# Antibody variants against an MbtH-like protein

The target is a bacterial MbtH-like domain-containing protein.

Target sequence: MGQDEQEDMTVYKVVVNHEEQYSIWPSYRENPLGWQDAGKTGLKEECLSYIKEVWTDMRPLSLRKWMAEQAEQADKTAAPC

Starting Fv, with heavy (HC) and light (LC) chains each numbered sequentially: VH: QVQLQESGPGLVKPSETLSLTCTVSGFSVLYHFWHWVRQAPGKGLEWLGVIFFLVLEHYNTPFTSRLTISVDTSKNQFSLKLSSVTAADTAVYYCAREFNFALDHWGQGTLVTVSS VL: EIVLTQSPDFQSVTPKEKVTITCRASQSVSSLLHWYQQKPDQSPKLLIKHASTLQSGIPSRFSGSGSGTDFTLTINSLEAEDAATYYCQQSWSSLWTFGQGTKLEIK

A model of the two together, with the target as the first chain:
């Protein structure tokens, strides 16, 4: 009751950065620096649902690459018996 | 009921970093745009910036090089860091929630004084 | 940057009278113009959102009007508790701005 009195009818767009992280932004505004359109537009809940569907690995891209490099390095130094 | 409370040191030395935290109750910090606004003594309100989700930040132009806003989901908090402060950064700092493009909930405000 | 200019900067007013405060934007902000009340030593409080929508819990003596660049906050039958500083604020731009404020005092 003391929460929100009106639904948010703002049309948002889903945006994505170079780290493959996702967010939303009002559709009429220019994207913030470092963010690109991700191809989904709609009400807040529609955009959030889309993000949940497509952003399944929330680790930043740079971390995922670093971890892959660590796993590759470990394979090179491991001695099969 | 959404409630916001600022916390942090009230005194910061020049050239150091001002750091404040806003504790959010009643809502997940992930689902609204969260703002910082400040007010120098006897002056008007100045918008500093906003964060949404974990990673989307947007700052007022004079602060793009000095201001960082971040989220801690485990504590349901968002934070402000303002580097290289001067006496001009002395102000009451407010955290606030955006709903439908307006700031419908404000914290109580915390005075931060920049002095030697 | 969208500059919001309020008029007047200061007004001393008699209880029960009608008060009008204006806010002029340097470019159109559509209806994304909001009004806040700030009493001494308190946080701002949202009064009017989207130019004319009264926030829940705000007395009906407050009203707002306008669109584009010219906006008005009206207090019909001023009460002593309405002594405060009033700010307009636009959220049309991604860079939000506030007006310089209008201080009302009771005679």
């Amino acid at each position: 009751m003391g929460q929100d009195e009106q639904e948010d009818m703002t049309v948002y767009k889903v945006v994505v950065n170079h780290e493959e992280q996702y967010s939303i932004w009002p559709s009429y505004r220019e994207n913030p620096l470092g963010w690109q359109d991700a191809g989904k537009t709609g009400l807040k809940e529609e955009c959030l649902s889309y993000i949940k569907e497509v952003w399944t690995d929330m680790r930043p891209l740079s971390l995922r690459k670093w971890m892959a490099e660590q796993a590759e390095q470990a394979d090179k130094t491991a001695a099969p018996c | 009921q959404v409630q916001l409370q600022e916390s942090g040191p009230g005194l910061v030395k020049p050239s150091e970093t001002l750091s404040l935290t806003c504790t959010v109750s009643g809502f997940s910090v992930l689902y609204h745009f969260w703002h910082w606004v400040r007010q120098a003594p006897g002056k008007g309100l100045e918008w500093l910036g906003v964060i949404f989700f974990l990673v989307l930040e947007h700052y007022n132009t004079p602060f793009t090089s000095r201001l960082t806003i971040s989220v801690d989901t485990s504590k349901n908090q968002f934070s402000l860091k303002l580097s290289s402060v001067t006496a001009a950064d002395t102000a009451v700092y407010y955290c606030a929630r955006e709903f439908n493009f307006a700031l419908d909930h404000w914290g109580q405000g915390t005075l931060v004084t920049v002095s030697s | 940057e969208i500059v919001l200019t309020q008029s007047p900067d200061f007004q001393s007013v008699t209880p029960k009278e009608k008060v009008t405060i204006t806010c002029r934007a340097s470019q159109s902000v559509s209806s994304l113009l909001h009004w806040y009340q700030q009493k001494p030593d308190q946080s701002p409080k949202l009064l009017i959102k989207h130019a004319s929508t009264l926030q829940s819990g705000i007395p009906s003596r407050f009203s707002g009007s306008g669109s584009g660049t010219d906006f008005t906050l009206t207090i019909n039958s001023l009460e002593a508790e309405d002594a405060a500083t009033y700010y307009c604020q636009q959220s049309w731009s991604s860079l939000w701005t506030f007006g310089q404020g209008t201080k009302l005092e009771i005679k």

All structures and binding effects here are computed, not measured, and may be mistaken.

## The CDR-H2 and CDR-L3 contacts

Problem 1. HC Val55 rests against target Gln21 and Trp35, and LC Ser94 against target Trp25. What do HC V55T and LC S94F do together?

Solution. The pair is predicted to destabilize the complex, so the start remains the reference, the best design so far. No reliable pose emerges, and either added polarity or added bulk could be responsible.

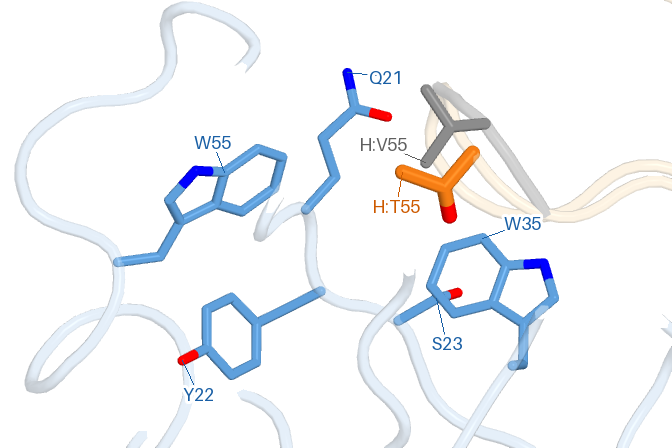
HC V55T overlaid on the reference pose (old side chain gray, new orange), with target Gln21, Ser23 and Trp35 in blue. Only one of the repeated predictions is pictured each time, with dashes for its possible hydrogen bonds; the description keeps to bonds found in a majority of the models.

Problem 2. HC Leu56 nestles among target Ser23, Trp25, Pro32 and Trp35. What follows from L56V?

Solution. This edit is predicted to destabilize the complex. Its pose is uncertain, but valine may be too short to fill the site.

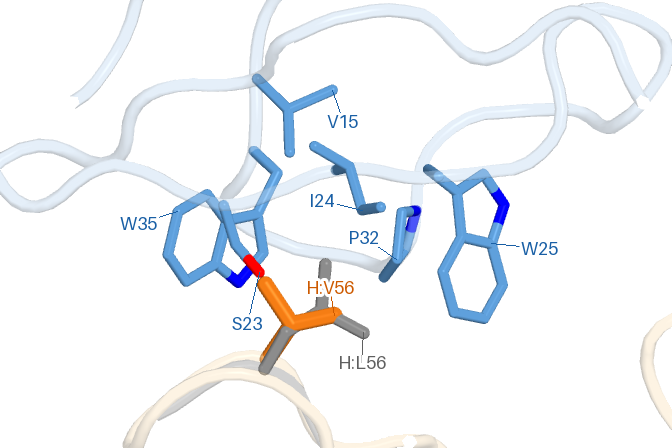
HC L56V with target Ser23, Trp25, Pro32 and Trp35.

Problem 3. HC Phe53 lies against target Ile51 and Trp55. How does F53R fare?

Solution. Destabilization is predicted, without a dependable pose. Arginine's charge plausibly suits this position poorly while it faces hydrophobic partners.

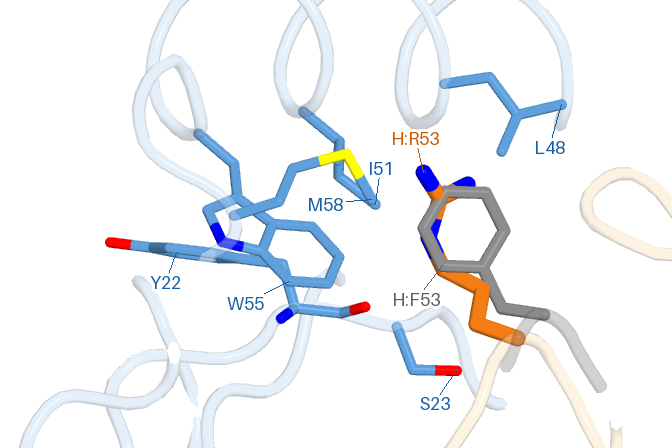
HC F53R with target Leu48, Ile51 and Trp55.

Problem 4. LC Ser93 grazes target Arg29. What does S93N do?

Solution. It is predicted to destabilize the complex. With little initial contact and no trustworthy new pose, the cause is unclear.

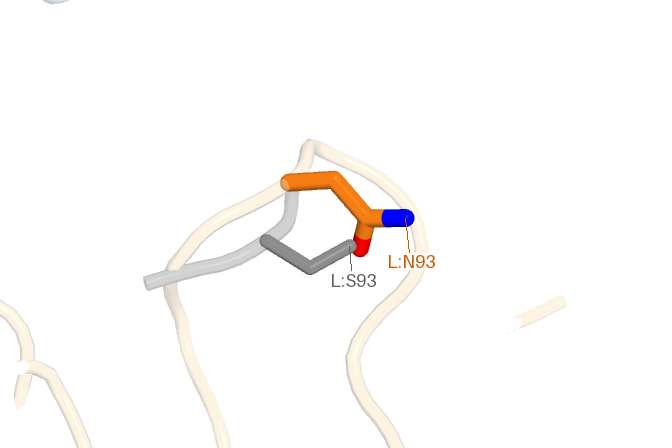
LC S93N, with no target residue near enough to draw.

## Around target Tyr28 and the Ser23–Trp25 strand

Problem 5. LC Leu32 brushes target Tyr28. What happens with L32Y?

Solution. The edit is predicted to stabilize the complex and joins the reference. Tyrosine lightly contacts target Thr10 as well as Tyr28, so its longer, aromatic side chain may cover this surface better.

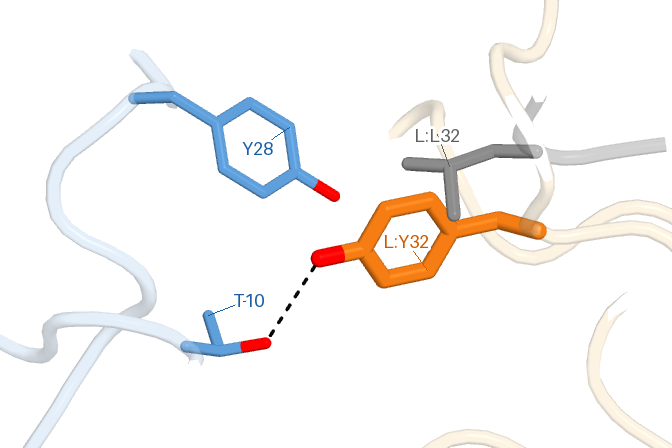
LC L32Y with target Thr10 and Tyr28.

Problem 6. HC Phe52 sits against target Ile24 and the helix residue Leu48. How does F52D compare?

Solution. It is predicted to destabilize the complex. Aspartate hydrogen-bonds to target Ser23, which probably cannot repay the lost hydrophobic packing and the cost of partly burying a charge.

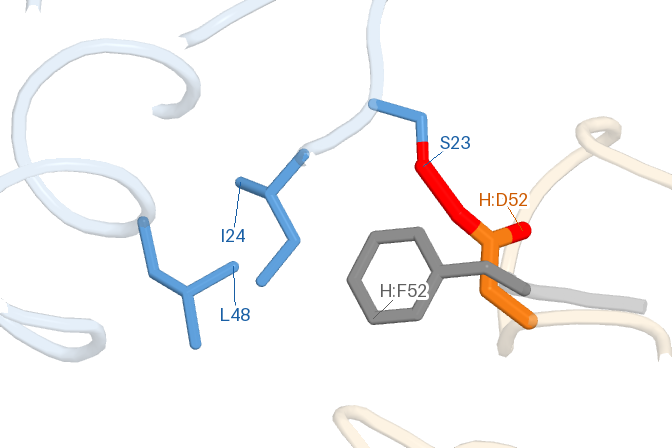
HC F52D with target Ser23, Ile24 and Leu48.

Problem 7. LC Tyr32 skims target Thr10 and Tyr28, while the LC Ser91 backbone hydrogen-bonds to target Arg29. What about LC Y32M with LC S91M?

Solution. Together they are predicted to destabilize the complex greatly, and the pose is unresolved. Losing the ring or crowding position 91 could matter, but this step cannot separate them.

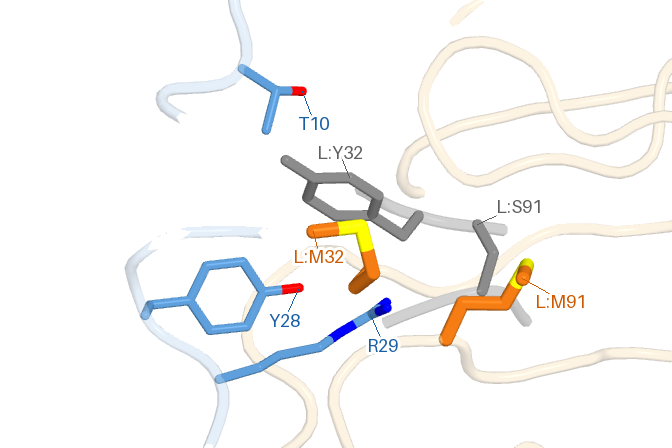
LC Y32M and S91M with target Thr10, Tyr28 and Arg29.

Problem 8. HC Leu56 contacts target Ser23, Trp25, Pro32 and Trp35. What does L56K do?

Solution. Strong destabilization is predicted. No pose is reliable, but lysine would bring a charge into largely nonpolar surroundings, a likely penalty.

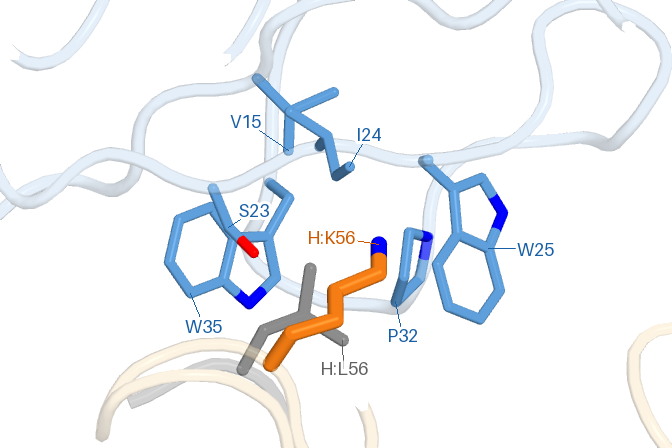
HC L56K overlaid on the reference pose, with target Trp25, Pro32 and Trp35.

## The rim of the interface

Problem 9. LC Thr53 only just reaches target Gln3. What is the effect of T53G?

Solution. Predicted stability is essentially unchanged, and the reference stays. Glycine makes no lasting target contact, suggesting that threonine contributes little here.

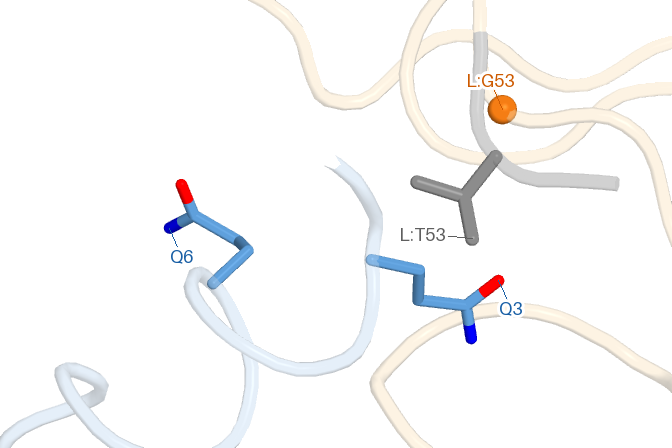
LC T53G with target Gln3 and Gln6.

Problem 10. HC Leu54 grazes target Met58, and LC Ser91 bonds through its backbone to target Arg29. How do HC L54Y and LC S91T fare together?

Solution. The pair is predicted to be about neutral and is not kept. HC Tyr54 packs against target Met58, and LC Thr91 retains the backbone bond. HC Phe33 gains contact with target Tyr12, and HC Asn100 bonds to the target Glu7 backbone. Added contacts evidently need not improve a prediction.

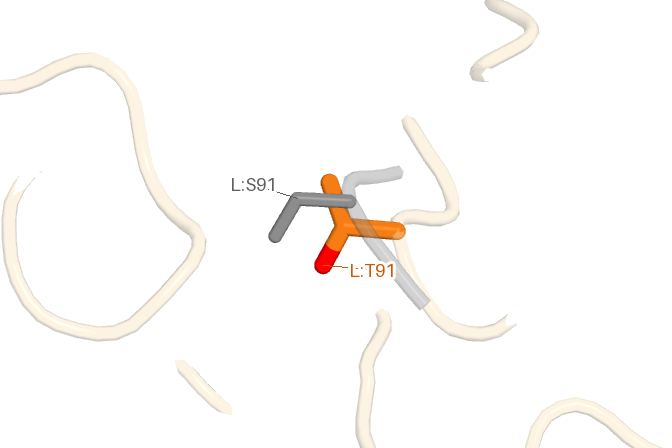
LC S91T, with no target residue near enough to draw.

## The Tyr28–Glu30 loop of the target

Problem 11. LC Tyr32 lightly touches target Thr10 and Tyr28. What follows from Y32V?

Solution. Valine is predicted to destabilize the complex. It has no consistent target contact, supporting the idea that reach matters here: tyrosine outranks both leucine and valine.

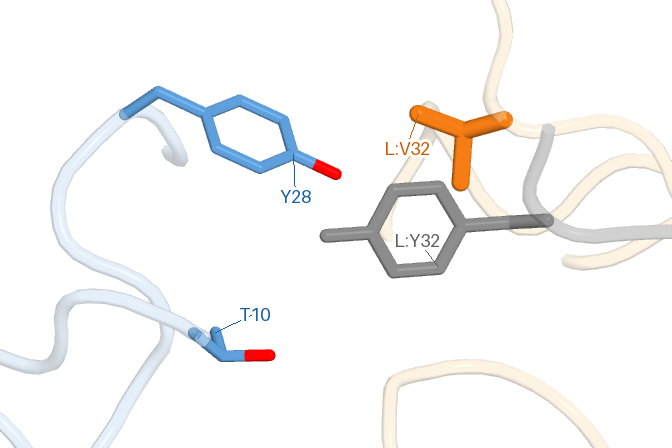
LC Y32V with target Thr10 and Tyr28.

Problem 12. LC Trp96 makes marginal contact with target Arg29. What does W96F do?

Solution. It is predicted to stabilize the complex greatly and enters the reference. Phenylalanine packs against target Arg29, while HC Phe33, Val50 and His58 gain contacts with target Tyr12, Trp25 and Pro32, respectively. HC Phe101 loses target Pro26, and LC Trp92 loses its backbone hydrogen bonds to target Tyr28 and Arg29. The smaller ring may let the target settle differently across both chains.

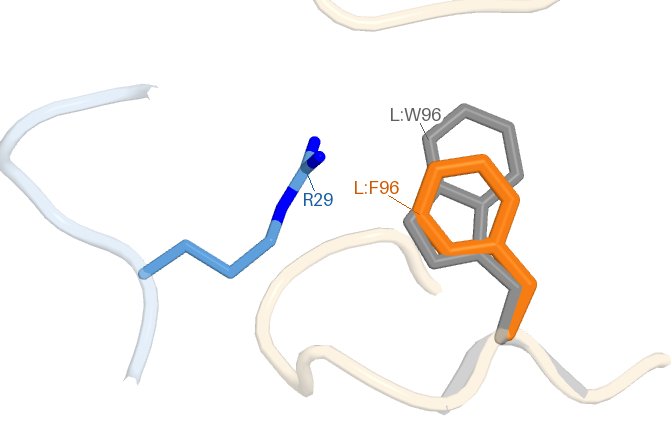
LC W96F with target Arg29, the previous binder overlaid on the new pose.

Problem 13. HC Phe53 now lacks any persistent target contact, while HC Phe101 lies against target Thr10 and Tyr28. What happens with HC F53R plus HC F101S?

Solution. The pair is predicted to stabilize the complex, and both edits are carried forward. HC Ser101 hydrogen-bonds to target Tyr28, HC Arg53 brushes target Leu48, and HC His32 gains a hydrogen bond to target Lys44. Unlike in step 3, arginine displaces no packing, which may make it tolerable. Neither edit can be credited alone.

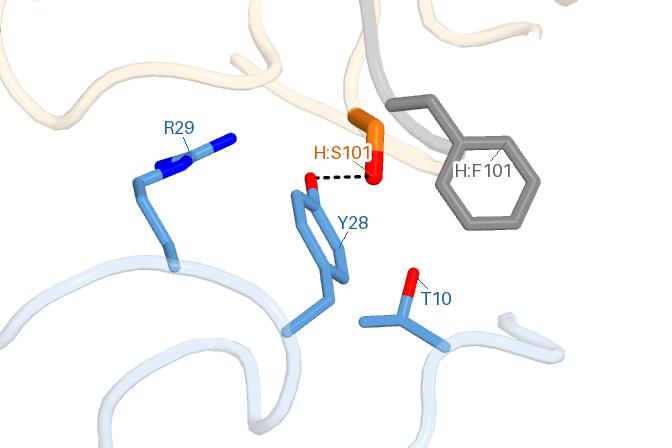
HC F101S with target Thr10, Tyr28 and Arg29.

Problem 14. LC Ser94 skims target Trp25, Arg29 and Glu30. How does S94H compare?

Solution. Predicted stability holds about level, so serine stays. Histidine presses against target Arg29 and Glu30, but HC Leu56 loses target Pro32, perhaps offsetting the gain.

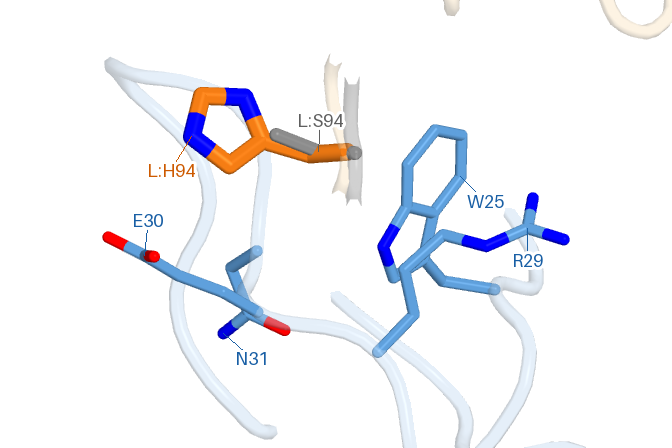
LC S94H with target Trp25, Arg29 and Glu30.

## The target's tryptophan patch and N-terminal loop

Problem 15. In the reference, HC Leu56 still meets target Ser23, Trp25, Pro32 and Trp35. What about L56Y?

Solution. Tyrosine is predicted to destabilize the complex severely, leaving no credible pose. Its ring may be too large. With the valine and lysine results, this suggests a site selective for both shape and nonpolar character.

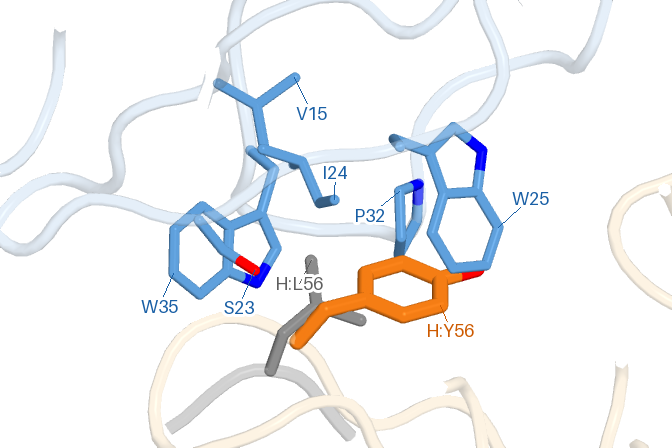
HC L56Y overlaid on the reference pose, with target Trp25, Pro32 and Trp35.

Problem 16. HC Asn100 hydrogen-bonds to the backbone of target Glu7 and Met9. What does N100D do?

Solution. Little change in stability is predicted, and asparagine stays. Aspartate packs against target Asp8 and Met9 and hydrogen-bonds to the Met9 and Thr10 backbones and the Thr10 side chain. HC Ser101 also bonds to target Thr10, and the LC Ser91 backbone to target Tyr28. Repulsion from nearby target Asp8 may cancel these gains.

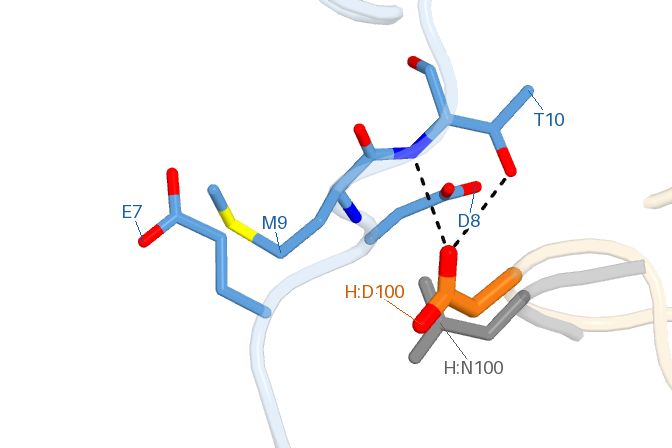
HC N100D with target Glu7, Asp8, Met9 and Thr10.

## What this target wants

The best design comes from step 13 and carries LC L32Y, LC W96F, HC F53R and HC F101S. Its complex is confidently modelled and predicted to be far more stable than the starting one.

Final sequence: VH: QVQLQESGPGLVKPSETLSLTCTVSGFSVLYHFWHWVRQAPGKGLEWLGVIFRLVLEHYNTPFTSRLTISVDTSKNQFSLKLSSVTAADTAVYYCAREFNSALDHWGQGTLVTVSS VL: EIVLTQSPDFQSVTPKEKVTITCRASQSVSSYLHWYQQKPDQSPKLLIKHASTLQSGIPSRFSGSGSGTDFTLTINSLEAEDAATYYCQQSWSSLFTFGQGTKLEIK

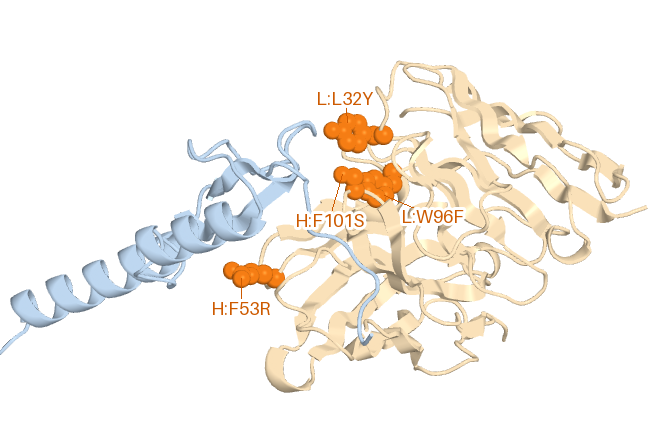
The whole final complex, with the target pale blue, the binder pale orange and side chains that differ from the start as orange spheres.

The predictions favor a largely hydrophobic heavy-chain surface over the target's Ser23–Trp25 strand. Leucine at HC 56 fits among target Trp25, Pro32 and Trp35, and phenylalanine at HC 52 spans target Ile24 and Leu48. HC Phe33, Val50, Val55 and His58 extend this patch.

At target Tyr28 and Arg29, they favor aromatic rings of suitable size: tyrosine at LC 32 and, for the largest gain, phenylalanine at LC 96. LC Trp92 also packs there. HC Ser101 supplies a hydrogen bond, though its benefit is supported only together with HC Arg53.

Polar contacts complete the modelled interface. HC Arg97 and Glu98, neither varied here, form salt bridges with target Glu5 and Arg29, respectively. HC Phe99 and Asn100 lie along the acidic N-terminal loop, where aspartate at HC 100 does about as well as asparagine.

The predictions disfavor charge at HC 52 or 56, a shorter or bulkier residue at HC 56, smaller aliphatic residues at LC 32, and asparagine at LC 93. Extra contacts at the rim bring no clear predicted benefit.